# Designing a minibinder for a Roadblock/LAMTOR2 domain

The target is an archaeal Roadblock/LAMTOR2 domain-containing protein.

Target sequence: MSSRKSTKVALEEILLELEKSDPDIEASALVRRDGLIMAAALPEGIDKTLVAAMTAAVLNIGSRALEELKRGSLKELLVRGENGLICIMRATSDSVLSTIVRSEANIGLVLVEMRKAVQKISQILT

Starting binder sequence: SIFDIPSKAERFLLRIIRDYRAQLRASSSPGHRRWLRESIGLFTRMYRRFKAERIAELRAELAQ

The two are predicted to dock like this:
Amino acid sequence: MSSRKSTKVALEEILLELEKSDPDIEASALVRRDGLIMAAALPEGIDKTLVAAMTAAVLNIGSRALEELKRGSLKELLVRGENGLICIMRATSDSVLSTIVRSEANIGLVLVEMRKAVQKISQILT
Amino acid sequence: SIFDIPSKAERFLLRIIRDYRAQLRASSSPGHRRWLRESIGLFTRMYRRFKAERIAELRAELAQ
């Protein structure tokens, strides 16, 4: 009965570990390319369906740009604003890890932690 | 009614769809036009799913 976690619970734990590993990662979600939310670790006040919609939209145009310029499939994408970043990283062929990150973050460290997380996610989903 | 009030996500998607439709009207590139049509389709399906989920949640809350 308690010997097996659901896939959703296991994924949510990975997202919580990610956010704990770097306090500059304020929110995270695992989203399919069509906007389906597979798991989320978002603070109160952040709308998970809005995060999924925004992630899908940014991913769609970024993937097109890479395809048009013959630069292959999208691996990761960073959108830097004045007050923070959105970091998106491929987790599987049809899902991405999306994070909302403080502007003061060490991006190199954020990306390292995200890569660890997507590796774990990929193991669960494949 | 409360069922007619779109969420932030729904409004965002409707704006994307509207902007892409405007681009489609202006584009003469066949590849760009194909990508726009596919993208409009994707976001329209996402919008419908989010709306249906919101309505279902509202109905469940009102039934309590």

All structures and effects on binding are predictions, not measurements, and may be mistaken.

## 1. S28T+H32L+M46I+R49N

The predicted effect of S28T+H32L+M46I+R49N is strongly negative, and the design has no reliable bound pose. In the starting binder, H32 rests against target R64, and M46 against target D34, G35, A53 and A56. Binder R49 forms a salt bridge and a backbone hydrogen bond with target D34, while loop residue S28 makes no lasting contact. Neutral asparagine cannot keep that salt bridge, which may contribute, but the changes cannot be judged separately.

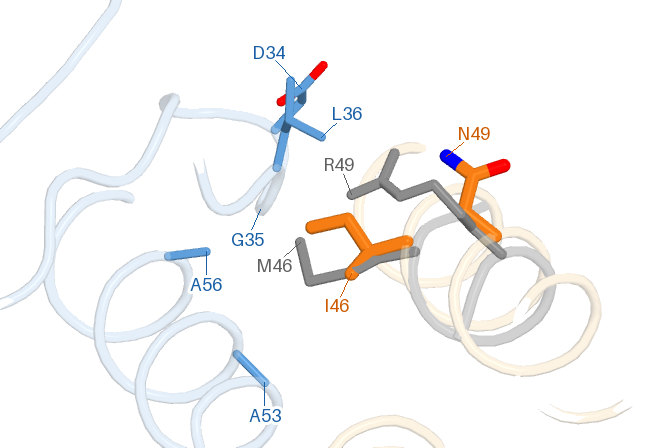
M46I and R49N near target D34, G35, L36, A53 and A56, with old side chains gray, new ones orange and target residues blue. Each close-up shows one of several predicted models, with close polar atoms joined by dashes; only those that persist from model to model count as bonds in the text.

## 2. F12W+H32Y+W35H+F43I

F12W+H32Y+W35H+F43I has a large negative predicted effect against the starting design. Before the changes, binder F12 covers target L50, A53, M54 and A57, while binder F43, W35 and H32 continue along that helix to target R64. Afterward, the binder cannot be placed with confidence. Reshaping this whole aromatic row probably spoils its fit to the helix.

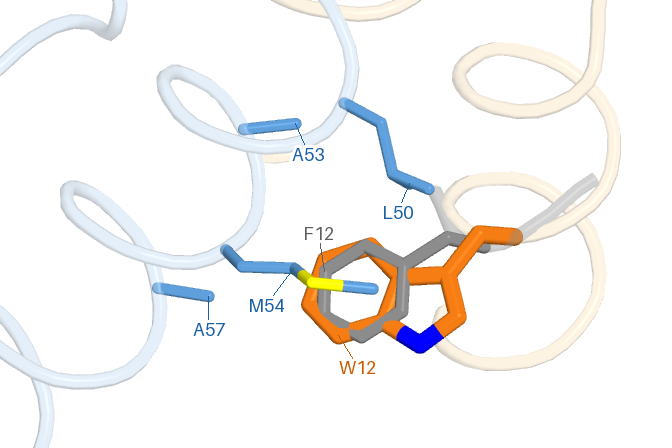
F12W beside target L50, A53, M54 and A57.

## 3. F50I

For F50I, the predicted effect is negative, so the starting design stays. Both side chains pack against target T49 from the binder's second helix. With isoleucine, neighboring binder R49 also meets target L36 and approaches the like-charged target R32. The smaller, branched residue may shift the local fit, but the cause of the loss is uncertain.

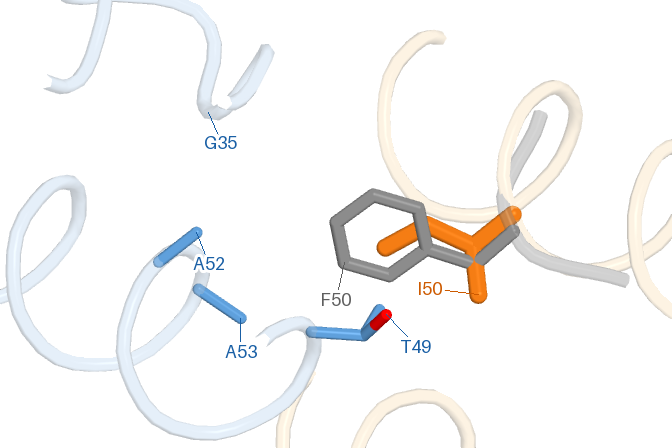
F50I with target G35, T49, A52 and A53.

## 4. A9Q

A9Q gives a strongly negative predicted effect. In the binder's first helix, A9 tucks its methyl group against target T49 and L50. Glutamine leaves no dependable pose, suggesting that a longer, polar side chain does not fit there.

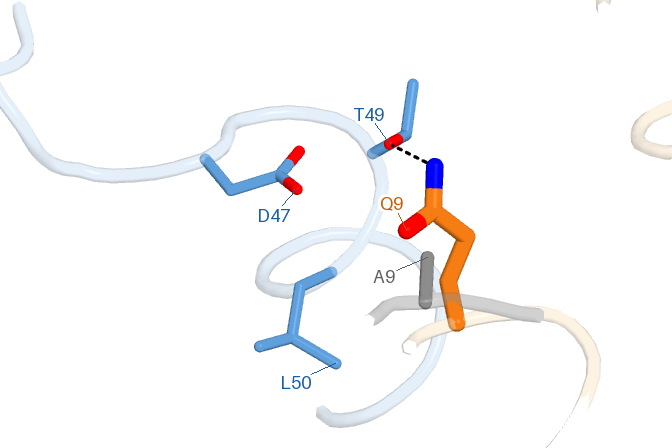
A9Q near target D47, T49 and L50.

## 5. A9N

With A9N, the predicted effect is again strongly negative. Asparagine is shorter than glutamine, yet it too leaves the pose unresolved. Together, these designs suggest that the spot against target T49 and L50 needs something small and nonpolar, and the binder keeps A9.

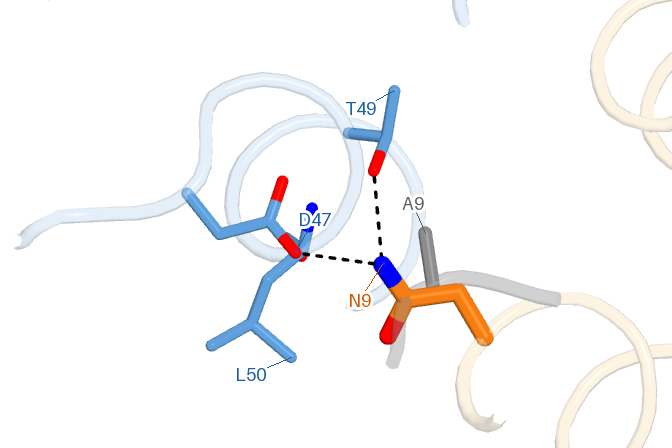
A9N near target D47, T49 and L50.

## 6. L42R

L42R has a positive predicted effect and gives the best design so far. Leucine in the binder's second helix lies against target D34, whereas arginine hydrogen-bonds to target N60. Its long reach and polar tip plausibly suit this polar part of the surface, at least in this version of the binder.

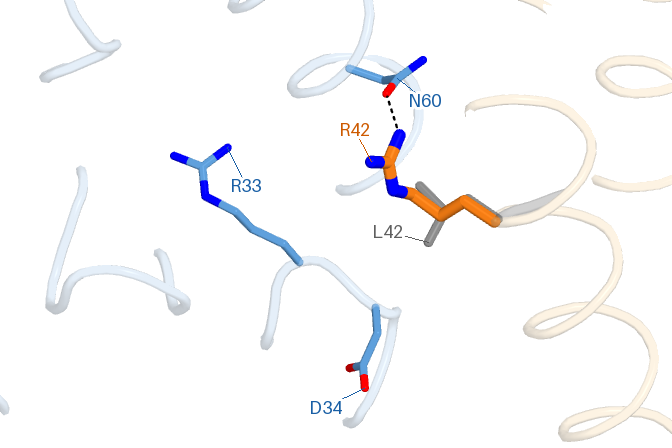
L42R with target R33, D34 and N60.

## 7. Y20T

Adding Y20T to the L42R design has a large negative predicted effect. In the best design so far, Y20 reaches from the binder's first helix to hydrogen-bond with target N60. Threonine also carries a hydroxyl but makes no stable contact, probably because it is too short. Y20 stays.

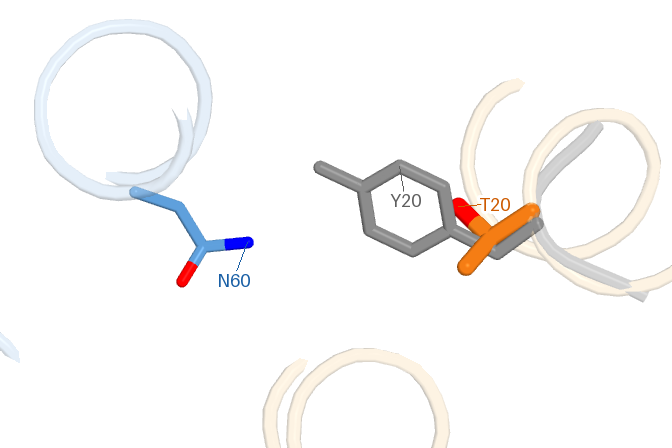
Y20T and target N60.

## 8. H32D

The predicted effect of H32D is positive, and it is carried forward with L42R. In the best design so far, H32 in the second helix only grazes target R64. Aspartate forms a salt bridge with that arginine, so pairing opposite charges is the likely source of the gain.

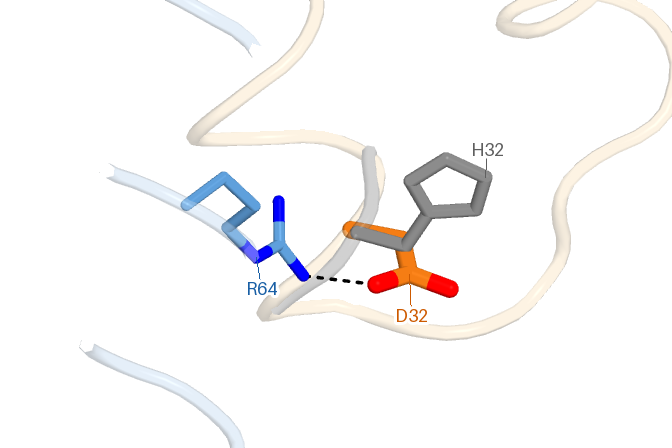
H32D and target R64.

## 9. F12W

On the L42R+H32D design, F12W has a strongly negative predicted effect and is dropped. Tryptophan contacts target L50, A53, M54 and A57, just as phenylalanine does, while binder R49 comes close to target R32. The larger ring may sit less well on this hydrophobic patch, though its unchanged partners do not show why.

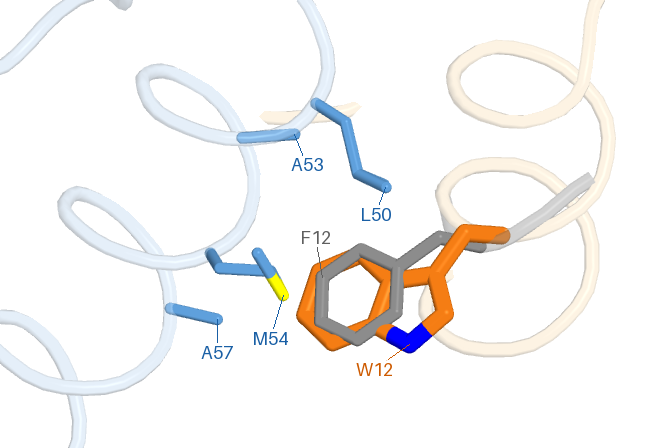
F12W against target L50, A53, M54 and A57.

## 10. F50I

F50I, now made on L42R+H32D, is about neutral in its predicted effect and is not kept. Either residue rests on target T49, and no contacts are gained elsewhere. The contrast with design 3 suggests that the cost of a change depends on the rest of the binder.

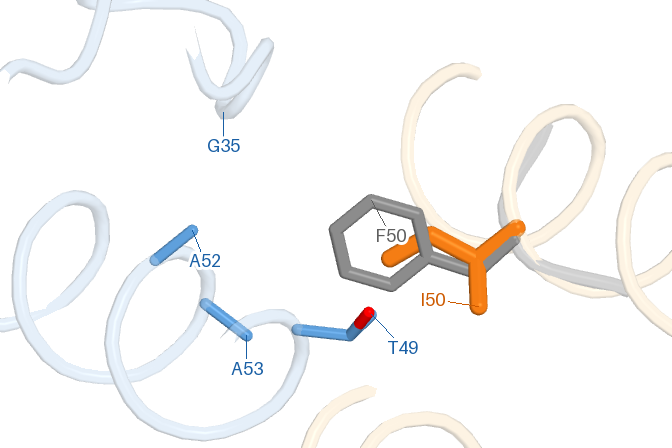
F50I beside target G35, T49, A52 and A53.

## 11. L13V+I16V+R42L+F50I

Together, L13V+I16V+R42L+F50I have a positive predicted effect, and they join H32D in the best design so far. In the binder's first helix, V13 only brushes target A53, where leucine packed, and V16 touches target A57 as lightly as isoleucine did. The restored L42 trades the hydrogen bond to target N60 for packing on target D34, and I50 stays against target T49.

Elsewhere, binder M46 loses target A56, while binder R49 meets target L36 and nears target R32. These contacts do not explain the gain, and no single change can take credit. They do show that binder R42 is dispensable here and that the close positive charges can be tolerated.

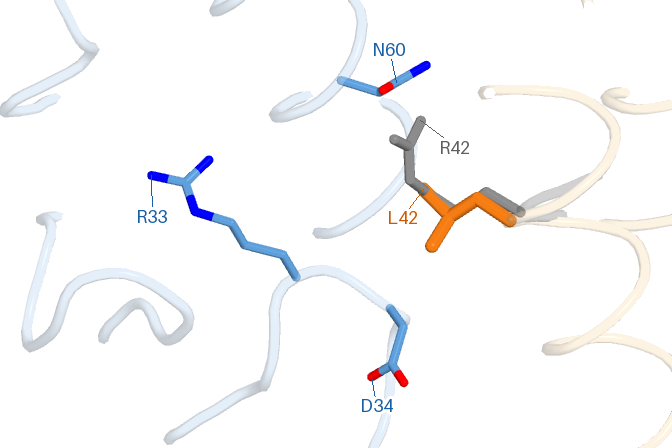
R42L with target R33, D34 and N60.

## 12. R49K

R49K is negative in its predicted effect, so arginine stays. Lysine at this second-helix position keeps the salt bridge with target D34 but loses the hydrogen bond to its backbone and the packing on target L36. Arginine's broad, flat tip seems to offer more than charge, enough to outweigh its closeness to target R32.

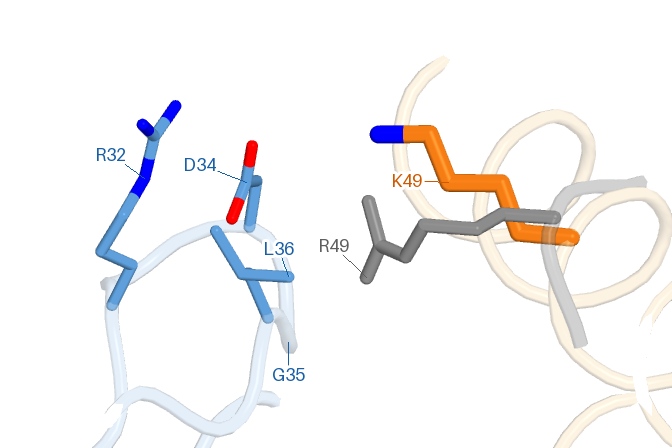
R49K among target R32, D34, G35 and L36.

## 13. F12K+Y20E+F43D+R48N

A large negative predicted effect follows F12K+Y20E+F43D+R48N, with no trustworthy pose. Binder F12 and F43 previously covered a mostly nonpolar stretch of the target helix, and Y20 hydrogen-bonded to target N60. Binder R48 had no consistent partner. Burying charges in place of aromatic rings is probably costly, although this design isolates none of the changes.

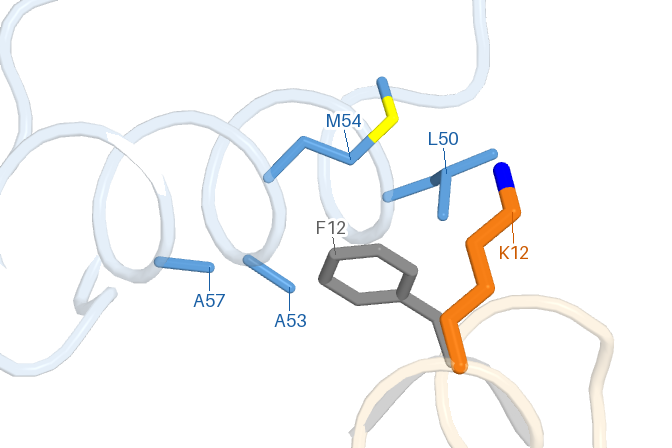
F12K, laid onto the earlier design's pose, with target L50, A53, M54 and A57.

## 14. F12W

Applied to design 11, F12W has a negative predicted effect. Both rings again lie on target L50, A53, M54 and A57, so the contacts leave the loss unexplained. Still, tryptophan on its own has now lost in two backgrounds, which suggests that phenylalanine better matches the shape of this patch.

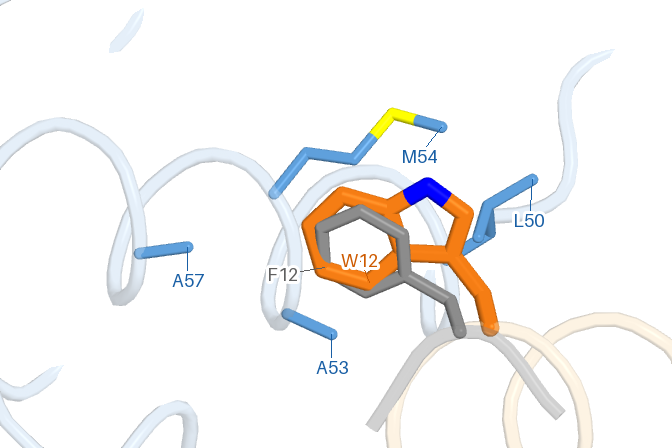
F12W near target L50, A53, M54 and A57.

## 15. M46Y

For M46Y, the predicted effect is strongly negative. Methionine in the binder's second helix fits against target D34, G35 and A53. Tyrosine keeps the latter two and adds a hydrogen bond to the backbone of target A53, but loses target D34. A flexible chain may suit this junction of loop and helix better than a rigid ring, even one with an extra hydrogen bond.

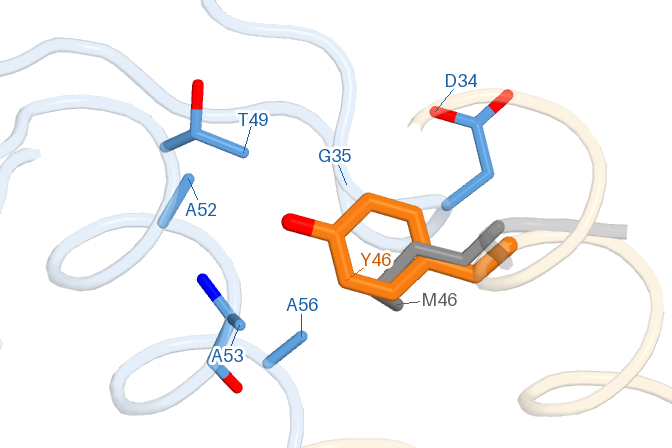
M46Y with target D34, G35, T49, A52, A53 and A56.

## 16. F12K+Y20E+W35L+F43L

F12K+Y20E+W35L+F43L produces a strongly negative predicted effect, and no convincing bound arrangement emerges. The changes remove binder rings that line the target helix from L50 to R64, including W35 against target N60, I61 and R64. The leucines remain hydrophobic but are smaller, while lysine and glutamate add charge. Lost packing and the loss of binder Y20's hydrogen bond may both contribute.

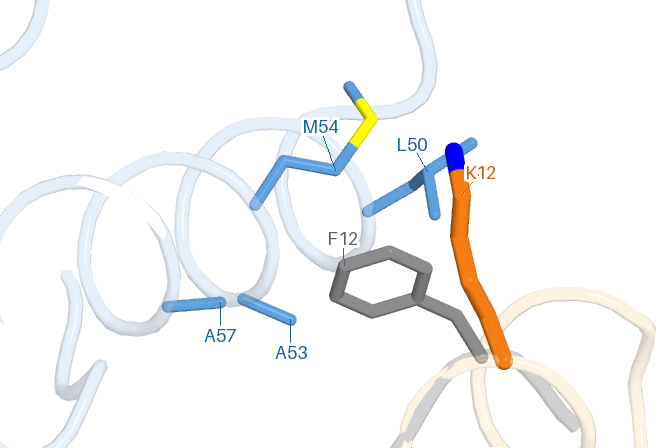
F12K, placed on the earlier design's pose, beside target L50, A53, M54 and A57.

## The best design and what the target wants

Design 11 is the best overall. It differs from the start by L13V+I16V+H32D+F50I, with a strongly positive combined predicted effect and a confidently modelled interface.

Final binder sequence: SIFDIPSKAERFVLRVIRDYRAQLRASSSPGDRRWLRESIGLFTRMYRRIKAERIAELRAELAQ

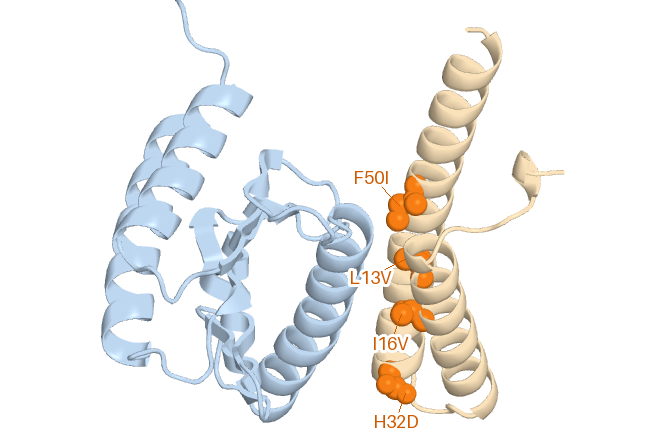
The final complex, with the target pale blue, the binder pale orange and side chains that differ from the start as orange spheres.

The predictions favor a largely nonpolar binder face along the target helix from T49 to R64. On the binder, that means a small A9, phenylalanine at 12 and a flexible M46. Binder W35 and F43 extend the packing, though neither is changed alone.

Around that face, the predictions favor well-placed polar partners: binder D32 for target R64, binder Y20 for target N60, and binder R49 for target D34 and its backbone. Binder S39 also hydrogen-bonds to target N60 but is untested. Depending on the surrounding sequence, binder position 42 accepts leucine or arginine, and position 50 phenylalanine or isoleucine.

The predictions disfavor larger polar residues at binder position 9, tryptophan at 12, a short side chain at 20, tyrosine at 46, lysine at 49, and replacing several interface aromatics at once.